A nanobody against Prochlorococcus adenylate kinase

The binder covers a surface of Prochlorococcus adenylate kinase built from several helices and the loops beside them, where nonpolar side chains lie among charged ones. It is a nanobody of 126 residues that touches this surface through its three CDR loops and part of its framework. All structures and binding effects described here are computed, and none is measured.

Target sequence: MKKHLLFLGPPGAGKGTQAAYLSEANSYLHLSTGELLRKEIDLDTYLGKQVKDIMNKGELVSDQLVLEIVNKNLSKDNKGWILDGYPRNLSQVNSLNEVLMNINQPLEIVFYLDVPDEVLIKRLLLRGRKDDNEETIKTRLKIYKETTEPLIEYYKNLSLLEYINADGDLKTISNDIKQKMA

Starting nanobody sequence: QVQLVESGGGLVQAGGSLRLSCAVSGRISSVWSVGWFRQAPGKEREFVAGIPWRVDNTYVADSAKGRFTISRDNAKNSVYLQMDSLKPEDTALYYCAAIEDYMVIFSRDPVWYDYWGQGTQVTVSS

Co-folded model of the target and the binder:
């Protein structure tokens, strides 16, 4: 049973949902970076205060700050974990590799939730008006592909990448994932 | 899933005021910012005002500075756009939208907004 997992996928692919299902089934830590960041802010931790300060200045959250939050949570006692939302680029991949090496918890499998573009566009259009949003959605997907393609290549070259057909019902997708992590 | 529902649009005379509401529901904890956009016929959607969910900073487009104010009511999970000194060129369909991406948090660019309302019409007569 693989214990150290990463989920990749474009917006609308359902990676957070699938990560949550798998986390609940195995009692793994679901390291949803967006949720971890929100918790630091809501609990007004030292890291949360730094995030609020960045937001008040209208600045982007730094890679270093995101890494500190991820590292803090990876240091917790666990039966396994699932990363969701980090890394998002090669610089973050390199930083993550250093952290995982230091704690001797190497990444064991990367699931890429593969959905055809036309399906993603339809799903994302349901979030707003179709006339104006399609070009915006196409631009968003293009940005995602350009930033994510190097990650896919990196993990494929390490023989860690598994494609999941994520065009279907949630239970079928979840069962496919469970089979591949055995 | 985040849902946004606009209300408060209508017909108003130039120089008048209108208050738009954006009710946010569903997975509210995942929202980083709410923004107001508008689109007049034949024009592209443009940023009007925005507010991050967890800090008090607000952002207002230059065309609306001094006339429009954005605010948030946490108890009602709502964002408001107070529009004063309205002009005929403010006539448009007004949308609220939300950002879910923690790496962006806030943006004036509609490409980064993950959820959109259906819009509410504002018409300003001479």
């Amino acid at each position: 049973m693989k214990k150290h997992l990463l989920f990749l996928g474009p917006p609308g692919a359902g990676k957070g949902t699938q990560a949550a299902y798998l986390s609940e089934a195995n009692s793994y830590l679901h390291l949803s970076t967006g949720e971890l960041l929100r918790k630091e802010i809501d609990l007004d931790t030292y890291l949360g205060k730094q995030v609020k300060d960045i937001m008040n200045k209208g600045e982007l959250v730094s890679d270093q700050l995101v890494l500190e939050i991820v590292n803090k949570n990876l240091s917790k006692d666990n039966k396994g974990w699932i990363l969701d939302g980090y890394p998002r680029n090669l610089s973050q991949v390199n930083s993550l590799n250093e952290v995982l090496m230091n704690i001797n918890q190497p990444l064991e499998i990367v699931f890429y939730l593969d959905v055809p573009d036309e399906v993603l566009i339809k799903r994302l259009l349901l979030r707003g008006r179709k006339d104006d949003n399609e070009e915006t959605i196409k631009t968003r997907l293009k940005i995602y592909k350009e930033t994510t393609e190097p990650l896919i290549e990196y993990y494929k070259n390490l023989s860690l990448l598994e494609y999941i057909n994520a065009d279907g019902d949630l239970k079928t997708i979840s069962n496919d994932i469970k089979q591949k992590m055995a | 899933q985040v849902q946004l529902v606009e209300s408060g649009g209508g017909l108003v005379q130039a120089g008048g005021s209108l208050r738009l509401s954006c009710a946010v529901s569903g997975r509210i904890s995942s929202v980083w910012s709410v923004g107001w956009f508008r689109q007049a016929p034949g024009k592209e959607r443009e940023f009007v005002a925005g507010i991050p969910w967890r800090v008090d900073n607000t952002y207002v487009a230059d065309s609306a500075k001094g006339r429009f104010t954005i605010s948030r009511d946490n108890a009602k999970n709502s964002v408001y756009l107070q529009m004063d000194s309205l002009k005929p060129e403010d006539t448009a369909l007004y949308y609220c939208a939300a950002i879910e991406d923690y790496m962006v948090i806030f943006s004036r660019d509609p490409v980064w907004y993950d959820y959109w309302g259906q819009g509410t019409q504002v018409t300003v007569s001479s």

Residues are numbered sequentially along each chain, without an antibody numbering scheme. Mutations are always in the binder. Each variant is made from and compared with the working design, the best one so far, which stays unchanged unless a mutation is said to be carried forward.

In this binder, D114F is predicted to reduce binding greatly. D114, in CDR3, forms a salt bridge with target R140, which phenylalanine cannot do. The variant has no reliably modelled binding mode, so its contacts are unknown, but the lost charge pair is a likely cause.

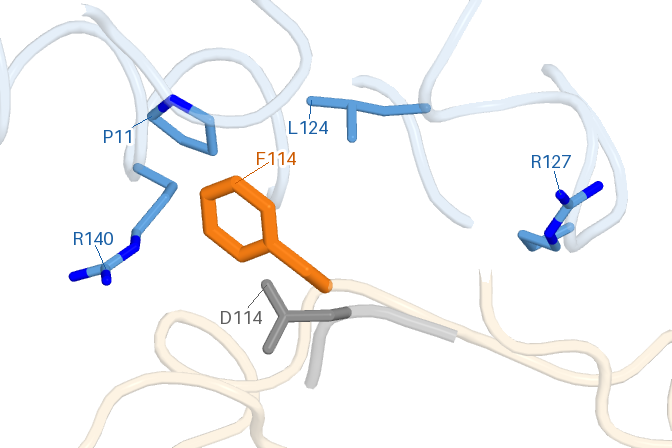
D114F is shown with target P11, L124, R127 and R140, with the old side chain gray, the new one orange and target residues blue, as in all close-ups. Dashes in these pictures mark polar contacts in a single prediction; the text follows the consensus of the predictions, so the two can differ.

Compared with the working design, the binder carrying M103W shows a loss of predicted affinity. The CDR3 methionine lies against target R88; tryptophan keeps that contact and also reaches Q92. The added contact does not explain the loss, though a rigid ring may fit less comfortably than a flexible chain.

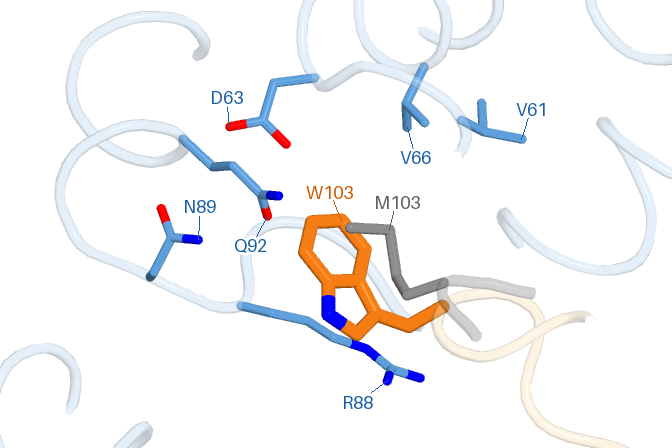
M103W is shown with target V61, D63, V66, R88, N89 and Q92.

With Y59R+Y102R, predicted binding goes down sharply. Y59, in CDR2, only grazes target M55 and G58. Y102, in CDR3, nestles against target T33, G34, L37 and V66 and hydrogen-bonds to the backbone of G85. No dependable complex emerges for the variant. A charge in the partly nonpolar site of Y102 is the likelier problem, but the two mutations are not separated.

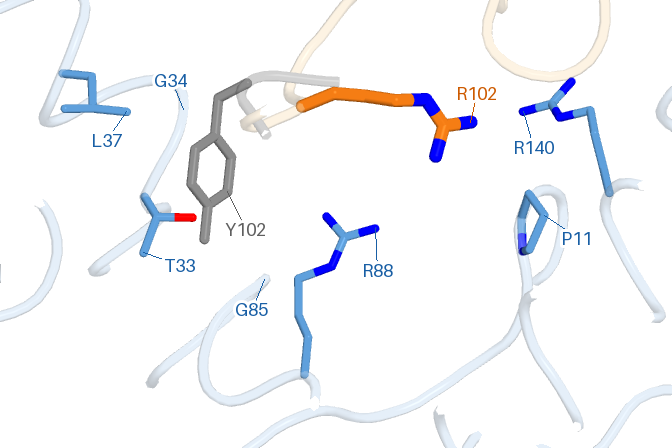
Y102R is shown with target P11, T33, G34, L37, G85, R88 and R140.

Modelled binding after W32N+I105F is much weaker. W32, in CDR1, covers target L37, R38, I41 and M55, while I105, in CDR3, meets M55 and V61. The variant cannot be placed on the target with confidence. Asparagine offers little nonpolar surface and phenylalanine may crowd its site, so either could be responsible.

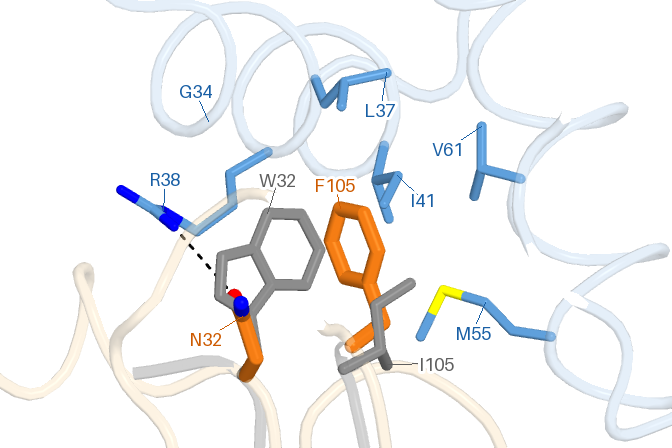
W32N+I105F is shown with target G34, L37, R38, I41, M55 and V61.

For the R54K+V111P variant, the computed result is a loss of binding relative to the working design. In CDR2, lysine keeps the salt bridge of R54 to target D42 but gives up its packing against R38 and I41. In CDR3, V111 touches target T136, T139 and R140 and makes a backbone hydrogen bond to R140, whereas proline touches only T139.

Binder W32 also leaves target M55, and framework R45 loses its salt bridge to target D132. New hydrogen bonds from binder Y59 to the target backbone apparently fail to compensate, and neither mutation can be blamed alone.

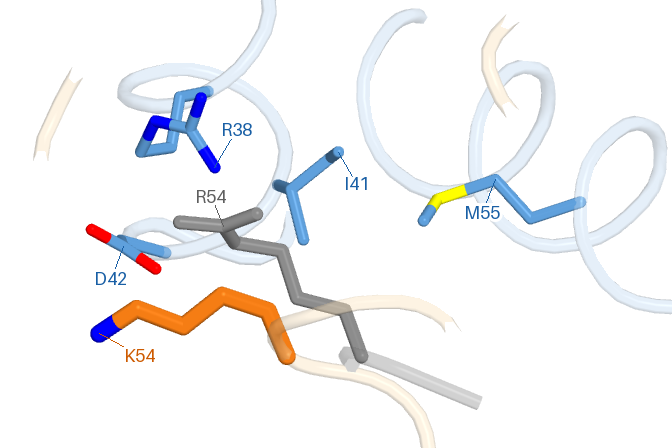
R54K is shown with target R38, I41, D42 and M55.

The calculations indicate that W112Y disfavors complex formation. The CDR3 tryptophan rests on target R140 and I143, while the smaller tyrosine hardly reaches R140. Binder V111 picks up I143 and Y102 settles against target G85, but these shifts seem a poor substitute for the broad indole ring.

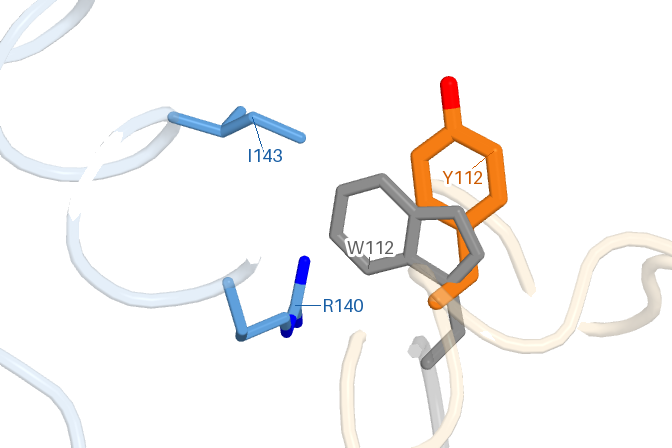
W112Y is shown with target R140 and I143.

R27Y does not appreciably alter predicted binding. The CDR1 arginine forms a salt bridge with target E35, and tyrosine makes a hydrogen bond to the same glutamate. A neutral donor appears to serve about as well as a positive charge here.

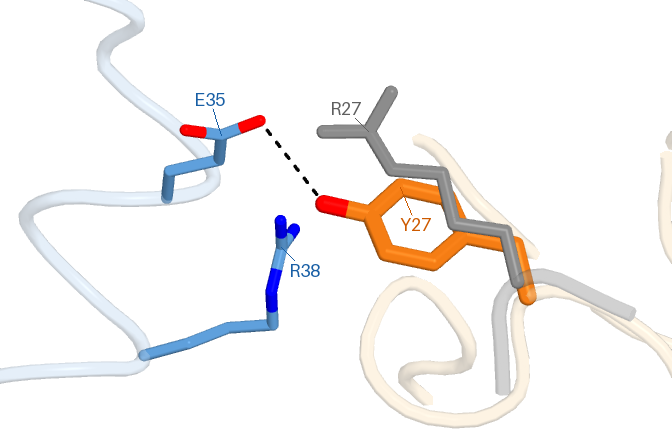
R27Y is shown with target E35 and R38.

Against the working design, the binder carrying W32F shows lower computed affinity. Phenylalanine retains target L37 and R38 but falls short of I41 and M55, even as binder S30 and Y59 gain hydrogen bonds elsewhere. This single mutation suggests that the site needs the reach of tryptophan as well as its aromatic character.

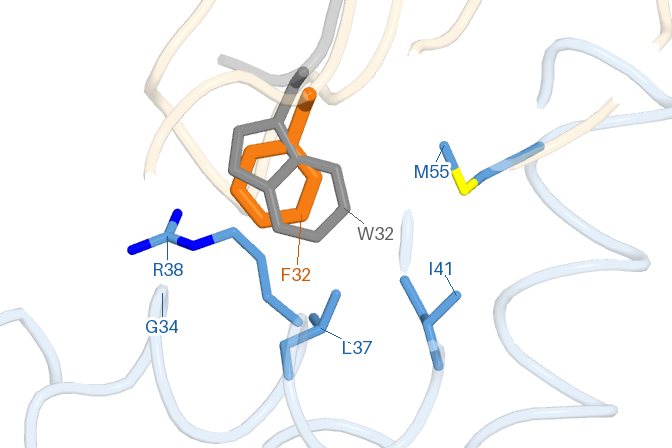
W32F is shown with target G34, L37, R38, I41 and M55.

With R54Y+I105M, predicted binding goes up greatly. R54 pairs with target D42 but also holds its positive charge close to target R38. Tyrosine gives up the salt bridge, removes that repulsion and lies against R38, I41 and M55. Methionine at 105 keeps target M55 and V61 and extends to V51.

Around target M55, binder P52 gains a contact and W32 loses one, while binder Y59 hydrogen-bonds to the backbones of M55 and N56. Charge relief and fuller nonpolar packing may both contribute, in unknown shares. Both mutations are carried forward.

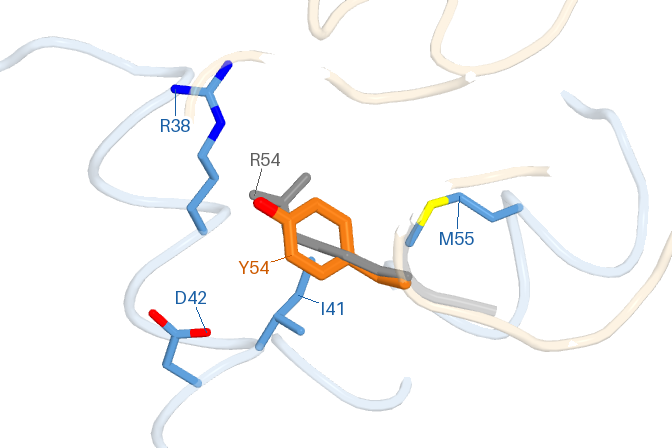
R54Y is shown with target R38, I41, D42 and M55.

Binding after N57Y is expected to be weaker. N57, in CDR2, touches target N56 and hydrogen-bonds to its backbone. Tyrosine lies against N56 and G58 but lacks that bond, and binder V111 gains a contact with target I143. In this working design, the added packing seems not to repay the lost hydrogen bond.

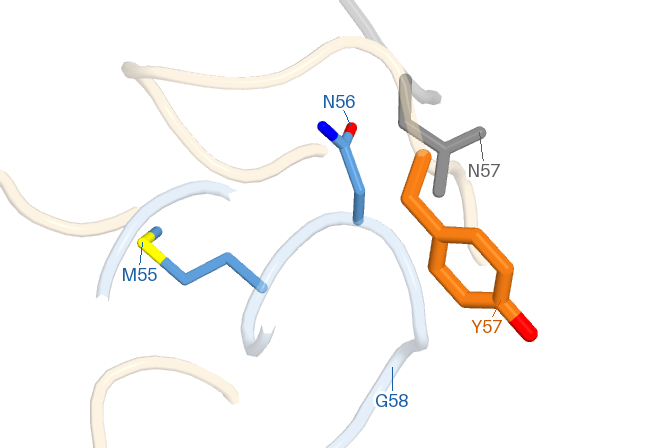
N57Y is shown with target M55, N56 and G58.

For the D114P variant, the result is a large loss of computed binding. Proline makes no lasting contact with the target, so the salt bridge to R140 disappears. Binder V111 also loses its backbone hydrogen bond to R140, W112 leaves target I143, and W116 loses a backbone hydrogen bond to target R127. Proline may distort this stretch of CDR3, and its agreement with D114F points to a need for the carboxylate.

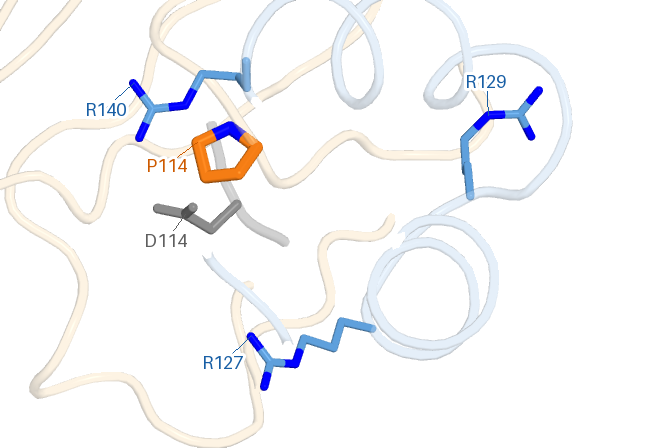
D114P is shown with target R127, R129 and R140.

The calculations indicate that S30Y is roughly neutral toward complex formation. The CDR1 serine only brushes target R38, and tyrosine only brushes E35 and R38. The larger side chain apparently finds no surface to settle on.

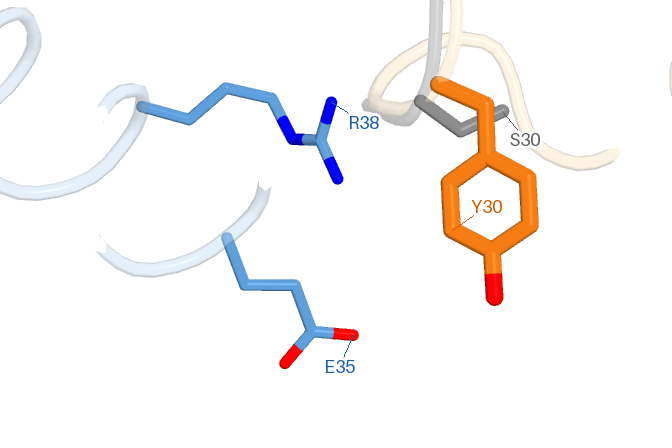
S30Y is shown with target E35 and R38.

In this binder, F106Y is predicted to boost binding. The CDR3 phenylalanine scarcely meets target G58. Tyrosine hydrogen-bonds to the backbone of target M55 and lies along G58, E59 and L60, so its hydroxyl plausibly anchors the ring against this loop.

The neighbors adjust as well. Binder W32 regains target M55 as P52 and Y59 lose their contacts with it, N57 moves its hydrogen bond from the backbone of N56 to that of M55, and Y102 gains one to target T33. F106Y is carried forward.

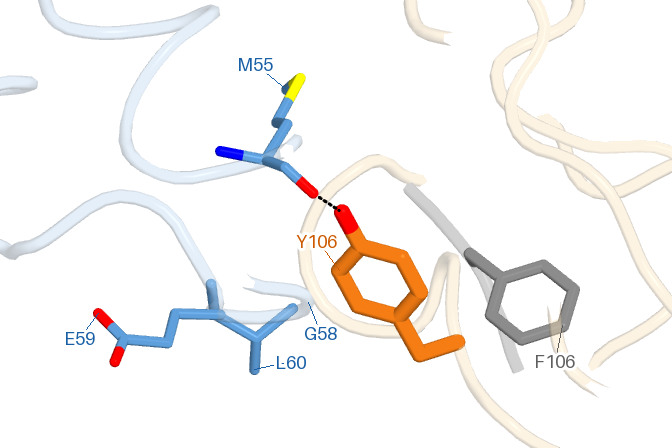
F106Y is shown with target M55, G58, E59 and L60.

Compared with the working design, the binder carrying Y54L shows essentially no change in predicted affinity. Leucine covers target R38 and I41 as tyrosine does, although binder N57 loses its hydrogen bond to M55. An uncharged side chain that packs well seems sufficient, with no need for a ring.

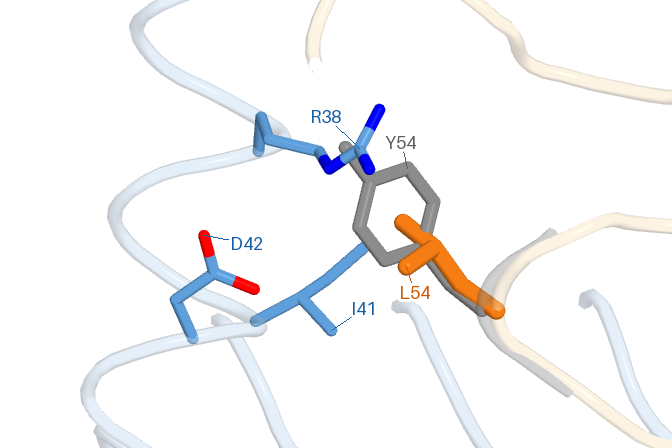
Y54L is shown with target R38, I41 and D42.

With Y102R+V111I, modelled binding goes down steeply. Y102 hydrogen-bonds to target T33 and fits against G34, L37 and V66, while V111 rests on T136, T139 and R140. The variant yields no trustworthy complex. Both variants containing Y102R behave this way, which casts suspicion on the arginine, although it is never tested alone.

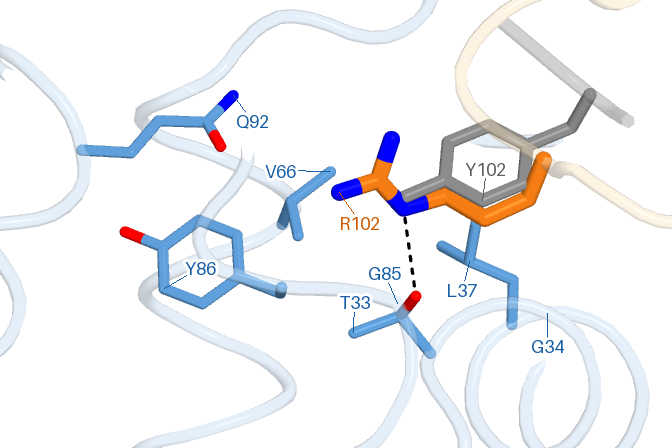
Y102R is shown with target T33, G34, L37, V66, G85, Y86 and Q92.

Predicted binding after W112D is weaker. An aspartate might seem a good partner for target R140, but it forms no stable contact, and the packing of tryptophan against R140 and I143 is lost. As with W112Y, the position appears to depend on a large nonpolar face.

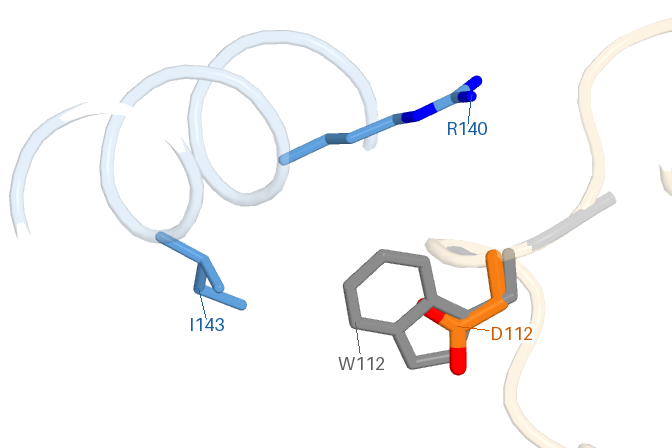
W112D is shown with target R140 and I143.

For N57Y, now made in a design containing Y106, the computed result is a gain in binding. Asparagine here touches target N56 and hydrogen-bonds to the backbone of M55. Tyrosine drops that bond and spreads over N56, K57 and G58.

The same mutation lowered predicted binding before F106Y, when the ring did not reach K57. With binder Y106 also bonding to the M55 backbone, the asparagine may have become dispensable. N57Y is carried forward.

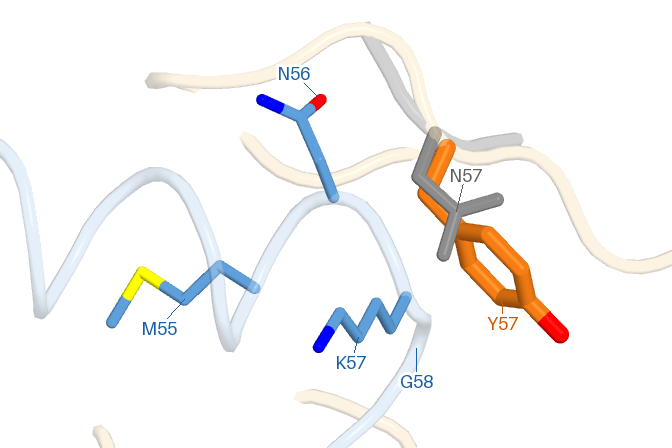
N57Y is shown with target M55, N56, K57 and G58.

The best design overall carries R54Y+N57Y+I105M+F106Y. It is predicted to bind far better than the starting nanobody, and its interface is modelled with confidence.

Final nanobody sequence: QVQLVESGGGLVQAGGSLRLSCAVSGRISSVWSVGWFRQAPGKEREFVAGIPWYVDYTYVADSAKGRFTISRDNAKNSVYLQMDSLKPEDTALYYCAAIEDYMVMYSRDPVWYDYWGQGTQVTVSS

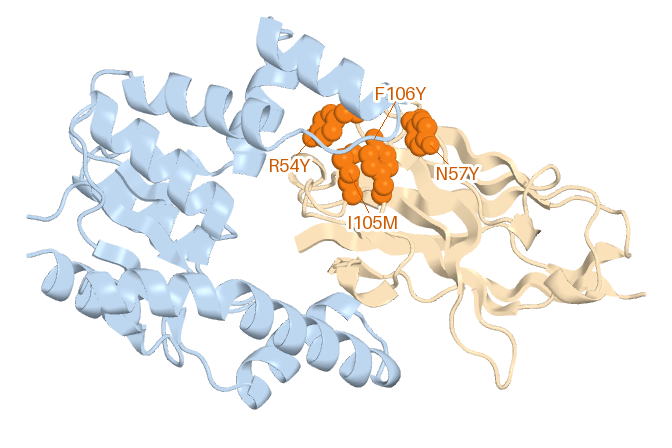
The whole final complex is shown with the target pale blue, the binder pale orange and the side chains that differ from the start as orange spheres.

On this target, the predictions favor broad coverage of L37, R38, I41 and M55, supplied by tryptophan at binder position 32 and an uncharged tyrosine or leucine at 54. Methionine at 105 accompanies that coverage, though its own contribution is unresolved. The target stretch from M55 to L60 suits tyrosine at 106 and, once that is present, tyrosine at 57. In the rest of CDR3, the predictions favor keeping tyrosine at 102 against target T33, G34 and L37, methionine at 103 against R88, tryptophan at 112 against I143, and aspartate at 114 paired with R140 and, in the final design, R127.

Binder positions 27 and 30 accept tyrosine without predicted benefit. The changes to avoid are shrinking either tryptophan, removing the charge at 114 and putting tryptophan at 103. On evidence from paired mutations only, arginine at 102, proline at 111 and a positive charge beside target R38 also look unfavorable.